The binder covers a surface of the anti-sigma factor antagonist from Chromatiaceae that is formed by several helical segments and their neighboring loops. Much of this surface is nonpolar, made of methionine, alanine, valine and leucine side chains, with serines and charged residues among them. The binder is an antibody Fv, a pair of heavy and light variable domains. All structures and binding outcomes described here are predictions from modeled target–binder complexes, and none has been measured.

Target sequence: MILEHHQQQGVDIVHLPARLVMANSAQAREELKQIIVSGNGKVVVDLSATNFMDSSGLAVIVVALEVAHNMQGDLYLTRMSNTIRALFELTRLHTVFQIFDDPASAIEAYQ

Starting design: VH: QVQLVQSGAEVKKPGASVKVSCKAFGYTFTDYFIHWVRQAPGQGLEWVGWIDPEEGETNYAQKFQGRVTMTRDTSISTAYMELSRLRSDDTAVYYCARLVFIYPDSGIWGQGTMVTVSS VL: DIQMTQSPSSVSASVGDRVTIACRASESIYIFLNWYQQRPGKAPQLLIYAASLLASGVPSRFSGSGSGTDFTLTINSLQPEDFATYYCQQDLTDTLTFGGGTKLEIK

This is the structural model for those sequences.
């Protein structure tokens, strides 16, 4: 497994790896999908360890958002570096997600 | 200046192998995947595969599984594509490229290497 | 693999015309669609990424639209240098695929 996962206050917290790129994106997409469908659709993706991402990595997150929405849930992002945030802004994907500075704020938003 | 420079044209007989090189300039070679794309004369673009130069991982189009090997030498910032058991329909220009790493240099292509396979 | 179908395969147009080129994916690729221009004898060049974003240095007469399975490249006020072949390409998955290409010929 390349994703770290735990639950807190009924929310699934998923930590992305340092690099989310074409080489690991198929595995990451499947792991994230299984986490979401096994839960209740309340998901927080933590990018604090992530320092490199390509379009395949972005696709993993976009597909995961759709999976969560199909379960009447959502997917929040937290702890993005300035570099990763700039990547989301360039593609305008930052307008598609709710983004929080820290996991506690994201978890609270589900309550 | 960011560029990819490929080895020169090759003429091969059916059954042989060819190894094309792609040397990167002007950027940190291990930060970006190298893709290989070919184009037969008068035809469209066909993806062959990619290599992650940092970890050496590869992924090949199913059509080329078992015949293509992609490698790299990080000490000279060079990627390689080797295609074996050549046949006449492998005649094409083979490009290396940095495809689709978002912003702003994701569209850097080598000049292409013509590989001609004829009896 | 995700199949990418382009139409038309070729189009003839005059300088100043507006041209549209279509690309269809066999399944949803969301916004993960790129467009390339290839002039005769040259390597392809990126025009548009993420369905609608212009690559650096690309003239504003080029635009892309669509999401999901149906995408369009539009060239407004066609110029002589736009004579080329255009390819769409998906990068949703780790097995990239290209459309068959659309050759734009100047009348």
């Amino acid at each position: 497994m390349i994703l770290e996962h735990h639950q807190q206050q009924g929310v699934d917290i998923v930590h992305l790896p340092a690099r989310l790129v074409m080489a690991n994106s198929a595995q990451a997409r499947e792991e994230l999908k299984q986490i979401i469908v096994s839960g209740n659709g309340k998901v927080v993706v933590d990018l604090s360890a992530t320092n490199f991402m390509d379009s395949s990595g972005l696709a993993v997150i976009v597909v995961a958002l759709e999976v969560a929405h199909n379960m009447q849930g959502d997917l929040y992002l937290t702890r993005m570096s300035n570099t990763i945030r700039a990547l989301f802004e360039l593609t305008r994907l930052h307008t598609v997600f709710q983004i929080f500075d820290d996991p506690a704020s994201a978890i609270e938003a589900y309550q | 200046q960011v560029q990819l420079v490929q080895s020169g044209a090759e003429v091969k007989k059916p059954g042989a192998s060819v190894k094309v090189s792609c040397k990167a300039f002007g950027y940190t070679f291990t930060d970006y995947f190298i893709h290989w794309v070919r184009q037969a004369p008068g035809q469209g673009l066909e993806w062959v595969g990619w290599i992650d130069p940092e970890e050496g991982e590869t992924n090949y189009a199913q059509k080329f599984q078992g015949r293509v090997t992609m490698t790299r030498d990080t000490s000279i910032s060079t990627a390689y594509m080797e295609l074996s058991r050549l046949r006449s329909d492998d005649t094409a220009v083979y490009y290396c490229a940095r495809l689709v790493f978002i912003y702003p240099d994701s569209g850097i292509w080598g000049q292409g290497t013509m590989v001609t396979v004829s009896s | 693999d995700i199949q990418m179908t382009q139409s038309p395969s070729s189009v003839s147009a005059s300088v100043g015309d507006r041209v549209t080129i279509a690309c269809r994916a066999s399944e949803s690729i969301y916004i993960f669609l790129n467009w390339y221009q290839q002039r005769p004898g040259k390597a392809p060049q990126l025009l548009i990424y993420a369905a609608s974003l212009l690559a650096s240095g690309v003239p504003s007469r080029f635009s892309g639209s669509g999401s999901g399975t149906d995408f369009t490249l539009t060239i407004n006020s066609l110029q002589p240098e736009d004579f080329a072949t255009y390819y769409c390409q998906q990068d949703l998955t780790d097995t990239l695929t290209f459309g068959g290409g659309t050759k734009l010929e100047i009348k």

Binder residues carry the prefix H: for the heavy chain or L: for the light chain, and target residues have no prefix. Numbering is sequential along each chain and follows no antibody scheme. Each mutant is built on and compared with the baseline, the best design up to that point.

In the starting design, H:F33, H:H35, H:W50, L:D94 and L:L96 gather around M22 in a target loop, while H:E54 forms a salt bridge with R19. L:Y30 and L:F32 lie against the helical stretch from L58 to E66, and L:D91 hydrogen-bonds to S55. H:I102 rests on D54, S55, L58 and L87, and H:Y103 and L:L53 both meet L90.

The replacement L:D91N, in CDR-L3, weakens predicted binding. The aspartate hydrogen-bonds to S55, whereas the asparagine only grazes S55 and S56. Because the two side chains are nearly the same size, the likely cause is chemical: a charged carboxylate generally accepts a hydrogen bond more strongly than a neutral amide does. The aspartate is retained.

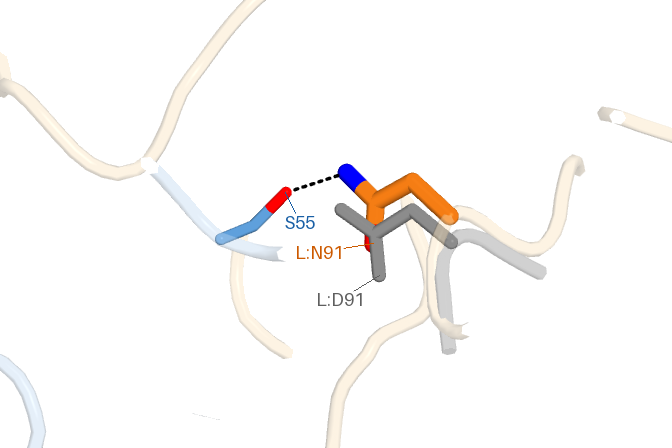
L:D91N beside S55, with the old side chain in gray, the new one in orange and the target residue in blue. Throughout, dashed lines are the polar contacts of just the one model drawn; the text goes by what most predictions agree on, which may be fewer bonds.

L:D94F, further along the same loop, is disfavored by the calculation and is not kept. The aspartate lies against M22, and the phenylalanine keeps that contact while extending to A26. However, H:H35 and H:W50 both lose their packing against M22. The ring appears to gain its own contact at the expense of the heavy-chain residues that enclose the methionine.

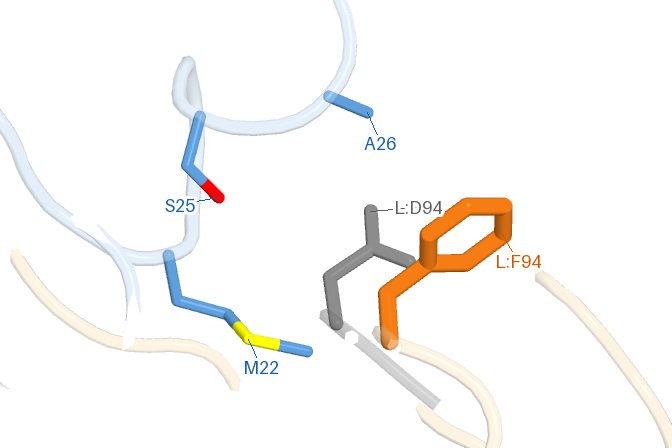
L:D94F with target residues M22, S25 and A26.

The CDR-L1 mutant L:F32L is expected to be a much weaker binder. In the baseline, the phenylalanine covers a nonpolar helical patch made of L58, A59 and V62. The mutant complex cannot be modeled reliably, so the contacts of the leucine are unknown. A smaller, branched side chain may be unable to cover the patch as the flat ring does, and the phenylalanine stays.

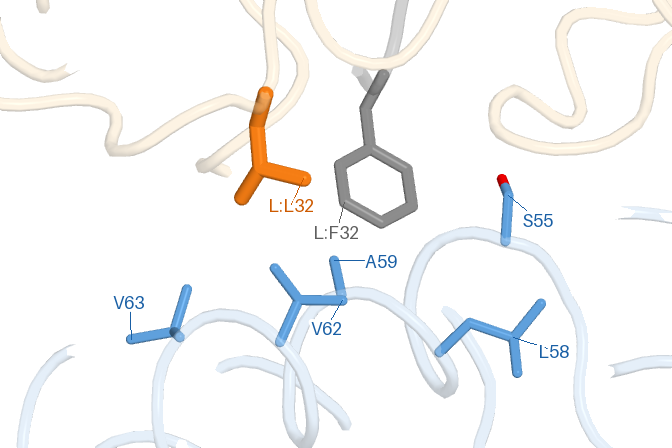
L:F32L with target residues S55, L58, A59, V62 and V63.

With L:D94E, predicted binding is stronger, and this mutant becomes the baseline. The aspartate sits against M22, while the glutamate makes only glancing contact with M22 and A26, so the contacts do not explain the gain. Glutamate keeps the negative charge and adds a methylene group, which may let the carboxylate settle in a more comfortable position beside the nonpolar methionine.

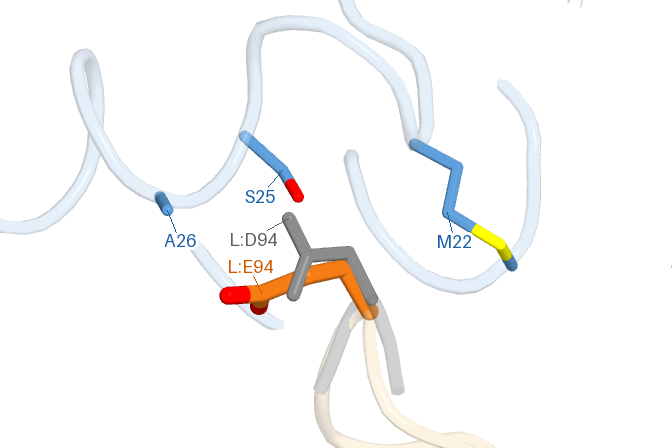
L:D94E near M22, S25 and A26 of the target.

The calculation favors H:Y103G, which removes a side chain from CDR-H3. In the current baseline, the tyrosine lies against F52 and hydrogen-bonds to the backbone of M53, whereas the glycine merely brushes L90. Contacts also shift elsewhere. The framework residue L:Y49 gains a hydrogen bond to the backbone of L90, L:L53 moves from L90 to R92, and H:E54 trades its salt bridge with R19 for simple packing. The benefit therefore seems indirect, with a less bulky or more flexible loop allowing the Fv to seat differently. H:Y103G joins L:D94E in the baseline.

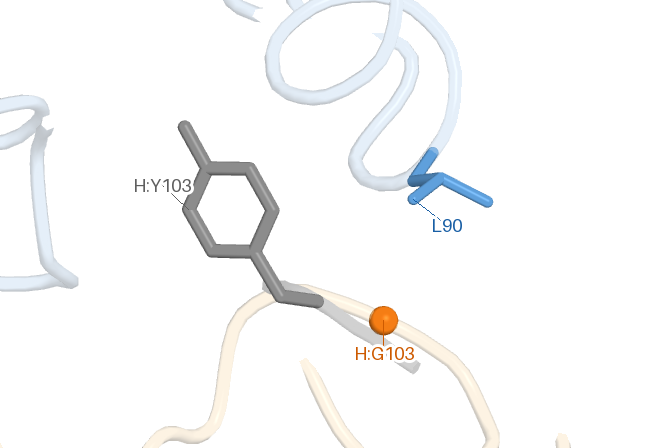
H:Y103G near target residue L90, with the previous binder superimposed on the new pose.

Predicted binding is much weaker for L:E94Y, so the glutamate remains. In this baseline it rests against M22, and the tyrosine contacts both M22 and A26. Elsewhere, H:E54 recovers its salt bridge with R19, but the L:Y49 hydrogen bond to L90 and the L:L53 contact with R92 disappear, undoing much of the rearrangement that accompanies H:Y103G. Both aromatic replacements at this position are disfavored despite reaching A26, which suggests that ring bulk, loss of the negative charge or both are costly here.

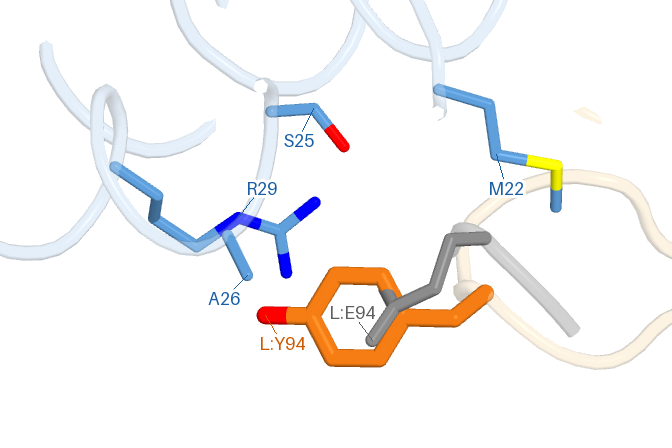
L:E94Y with target residues M22, S25, A26 and R29.

L:F32W is strongly disfavored by the calculation and leaves the baseline unchanged. Like the phenylalanine, the tryptophan contacts S55, L58, A59 and V62, and it adds packing against L93 and a hydrogen bond to the S55 backbone. At the same time, the backbone of L:D91 loses its hydrogen bond to S55, L:Y49 loses its bond to L90, and L:L53 leaves R92. The larger indole probably displaces the surrounding light chain. Together with the leucine result, this points to a site closely matched to phenylalanine in size and shape.

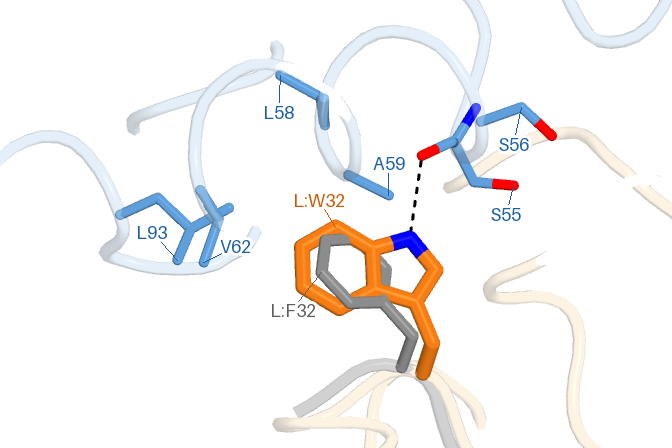
L:F32W among target residues S55, S56, L58, A59, V62 and L93.

In CDR-H2, H:W50M gives much weaker predicted binding and is set aside. The tryptophan presses against M22 and A23, while the methionine makes no lasting contact with the target. The losses spread to its neighbors: H:F33 leaves V21, H:H35 leaves M22, and the salt bridge between H:D52 and R19 breaks, although L:L53 regains contact with L90. The broad, rigid indole seems to support the fit around this whole target loop in a way that a flexible nonpolar chain cannot.

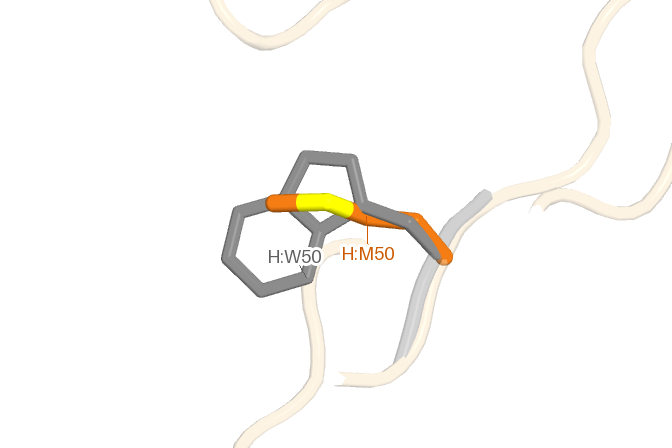
H:W50M with the previous binder superimposed on the new pose and no target residue near enough to be drawn.

L:Y30K is expected to be a weaker binder than the baseline. The CDR-L1 tyrosine lies across V62, V63 and E66 and hydrogen-bonds to E66. The lysine still touches V62 and E66 and forms a salt bridge with the latter, but it no longer contacts V63. A charge pair must compete with water, and here it apparently does not repay the loss of a ring that covers both valines while offering a hydroxyl to the glutamate. The tyrosine is kept.

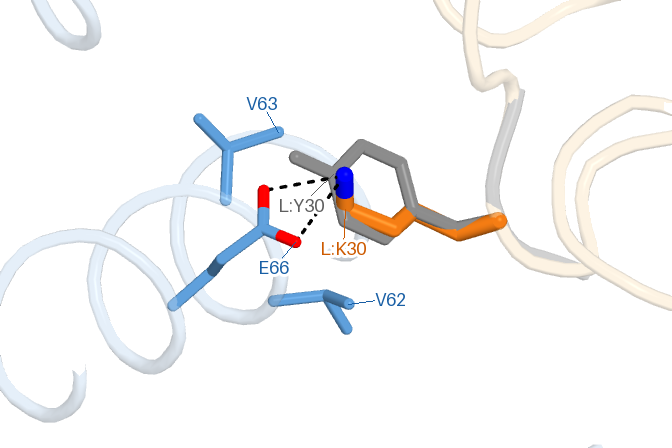
L:Y30K beside V62, V63 and E66 of the target.

Adding a hydroxyl in CDR-H1 through H:F33Y weakens predicted binding sharply. Both rings contact V21, M22 and A23, and the tyrosine also hydrogen-bonds to the A23 backbone. In the light chain, however, the hydrogen bonds from L:Y49 to the L90 backbone and from the L:D91 backbone to S55 are lost. One interpretation is that accommodating the hydroxyl shifts the Fv enough to disturb these other sites. The baseline keeps its phenylalanine.

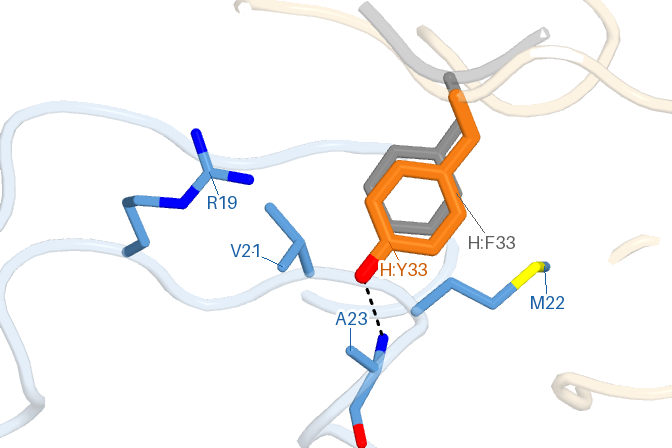
H:F33Y with target residues R19, V21, M22 and A23.

H:F101N, in CDR-H3, leaves predicted binding essentially unchanged. The phenylalanine only skims S55, and the asparagine has no consistent contact with the target, although the adjacent H:V100 gains a backbone-to-backbone hydrogen bond with S55. Tolerance of so different a side chain suggests that the ring contributes little to the interface. The replacement is not carried forward.

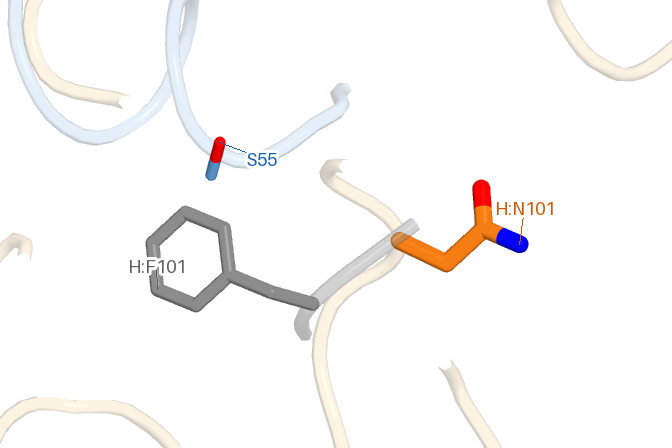
H:F101N near target residue S55.

The CDR-L3 replacement L:L92F is favored by the calculation. The leucine touches A59 and hydrogen-bonds to R29 through its own backbone. The phenylalanine preserves both interactions and also lies against R29 and V63. Its longer reach plausibly helps by spanning two helical segments, since an aromatic face suits both a valine and the long side chain of an arginine. The baseline now carries L:L92F along with L:D94E and H:Y103G.

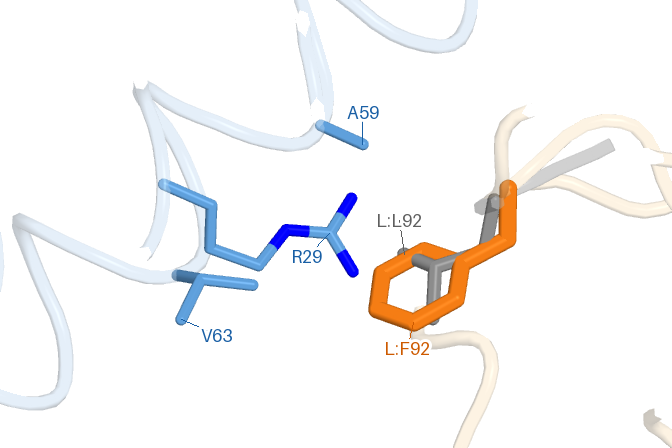
L:L92F with target residues R29, A59 and V63.

H:F101L is expected to bind about as well as this baseline and is not adopted. Neither the phenylalanine nor the leucine holds a stable contact with the target, so the exchange of one nonpolar side chain for another has little at the interface to alter.

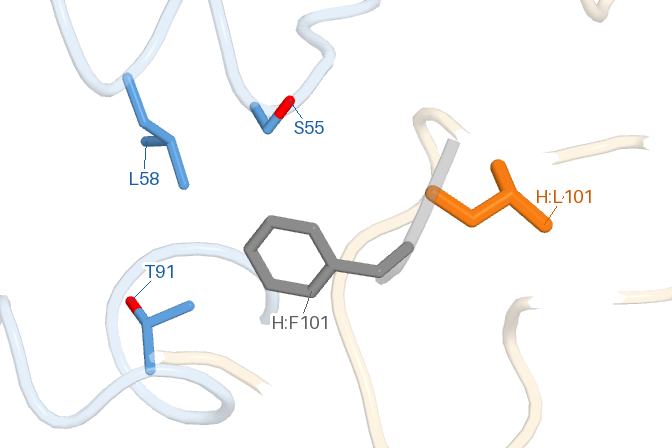
H:F101L with S55, L58 and T91 of the target.

The calculation is likewise indifferent to H:F101H, and the baseline stands. The histidine, like the phenylalanine, makes no persistent target contact, while the backbone hydrogen bond between H:V100 and S55 appears again. That bond accompanies both polar replacements at this position without a clear predicted benefit in either.

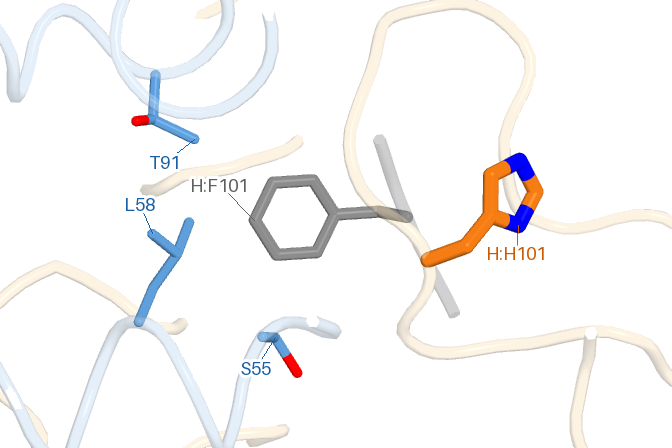
H:F101H with target residues S55, L58 and T91.

For H:D31L, in CDR-H1, predicted binding is about the same. The aspartate rests against F52, whereas the leucine touches it only lightly and the neighboring H:Y32 takes up the packing. The contact seems to be redistributed without being improved, even though leucine might appear the more natural partner for an aromatic ring. The aspartate stays.

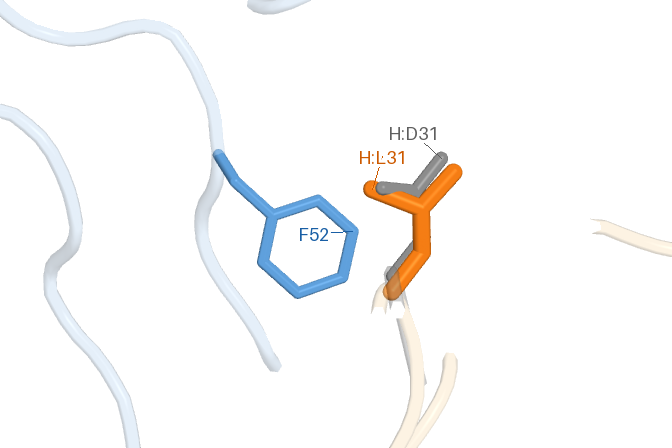
H:D31L beside target residue F52.

L:F92A is neither favored nor disfavored by the calculation, so the phenylalanine is retained. The alanine gives up the backbone hydrogen bond to R29 and the close packing against R29, A59 and V63, leaving only marginal contact with R29, S56 and A59. Meanwhile, L:E94 leaves M22 and forms a salt bridge with R29, which may compensate. Size alone thus cannot explain the preference for phenylalanine over leucine. It seems that R29 can be engaged either by a ring at this position or, when the side chain is very small, by the nearby glutamate.

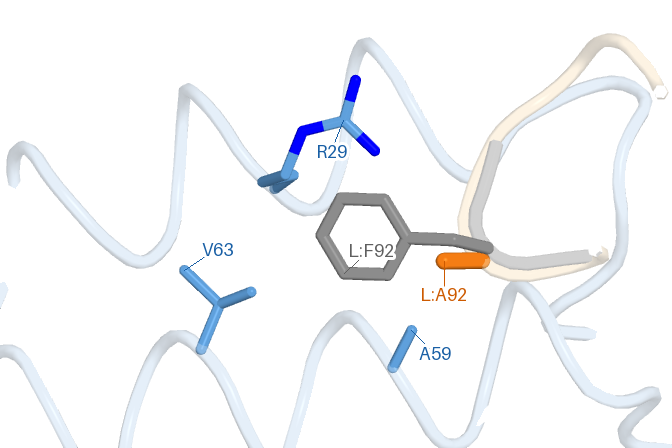
L:F92A with target residues R29, A59 and V63.

The best design overall combines H:Y103G, L:L92F and L:D94E. Its predicted binding is much stronger than that of the starting design, and its interface is modeled with confidence.

Final design: VH: QVQLVQSGAEVKKPGASVKVSCKAFGYTFTDYFIHWVRQAPGQGLEWVGWIDPEEGETNYAQKFQGRVTMTRDTSISTAYMELSRLRSDDTAVYYCARLVFIGPDSGIWGQGTMVTVSS VL: DIQMTQSPSSVSASVGDRVTIACRASESIYIFLNWYQQRPGKAPQLLIYAASLLASGVPSRFSGSGSGTDFTLTINSLQPEDFATYYCQQDFTETLTFGGGTKLEIK

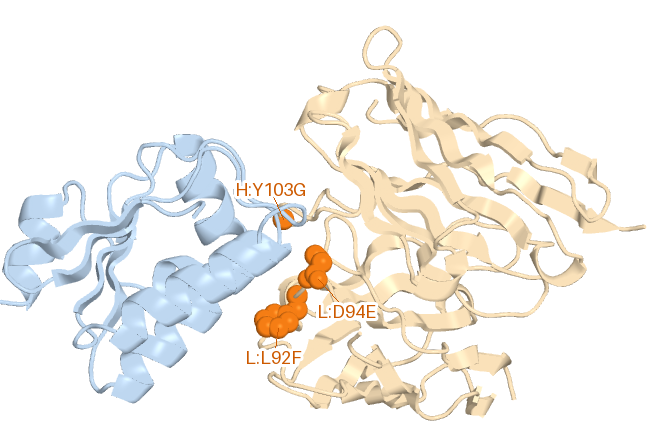
The whole final complex, with the target in pale blue, the binder in pale orange and the side chains that differ from the start as orange spheres.

Against this target, the predictions favor closely fitted aromatic side chains at two patches. At the loop from V21 to A23, they favor phenylalanine at H:33 and tryptophan at H:50, with H:H35 and L:L96 completing the surroundings of M22. Along the helix from S55 to E66, they favor phenylalanine at L:32 over the nonpolar patch, tyrosine at L:30 across the valines and E66, and aspartate at L:91 to hydrogen-bond with S55. Nearby, glutamate is the preferred residue of those tried at L:94, and phenylalanine improves on leucine at L:92, although alanine does about as well. In CDR-H3, glycine is preferred to tyrosine at H:103, while H:101, like H:31 in CDR-H1, tolerates the replacements tried without gaining from them.

The predictions argue against aromatic rings at L:94, a neutral amide at L:91, and exchanging the rings at L:30, L:32 or H:50 for flexible chains. They also disfavor enlarging the rings at L:32 and H:33, where a new local hydrogen bond comes with the loss of others to S55 and L90. An added contact is therefore best judged by what happens across the whole modeled interface.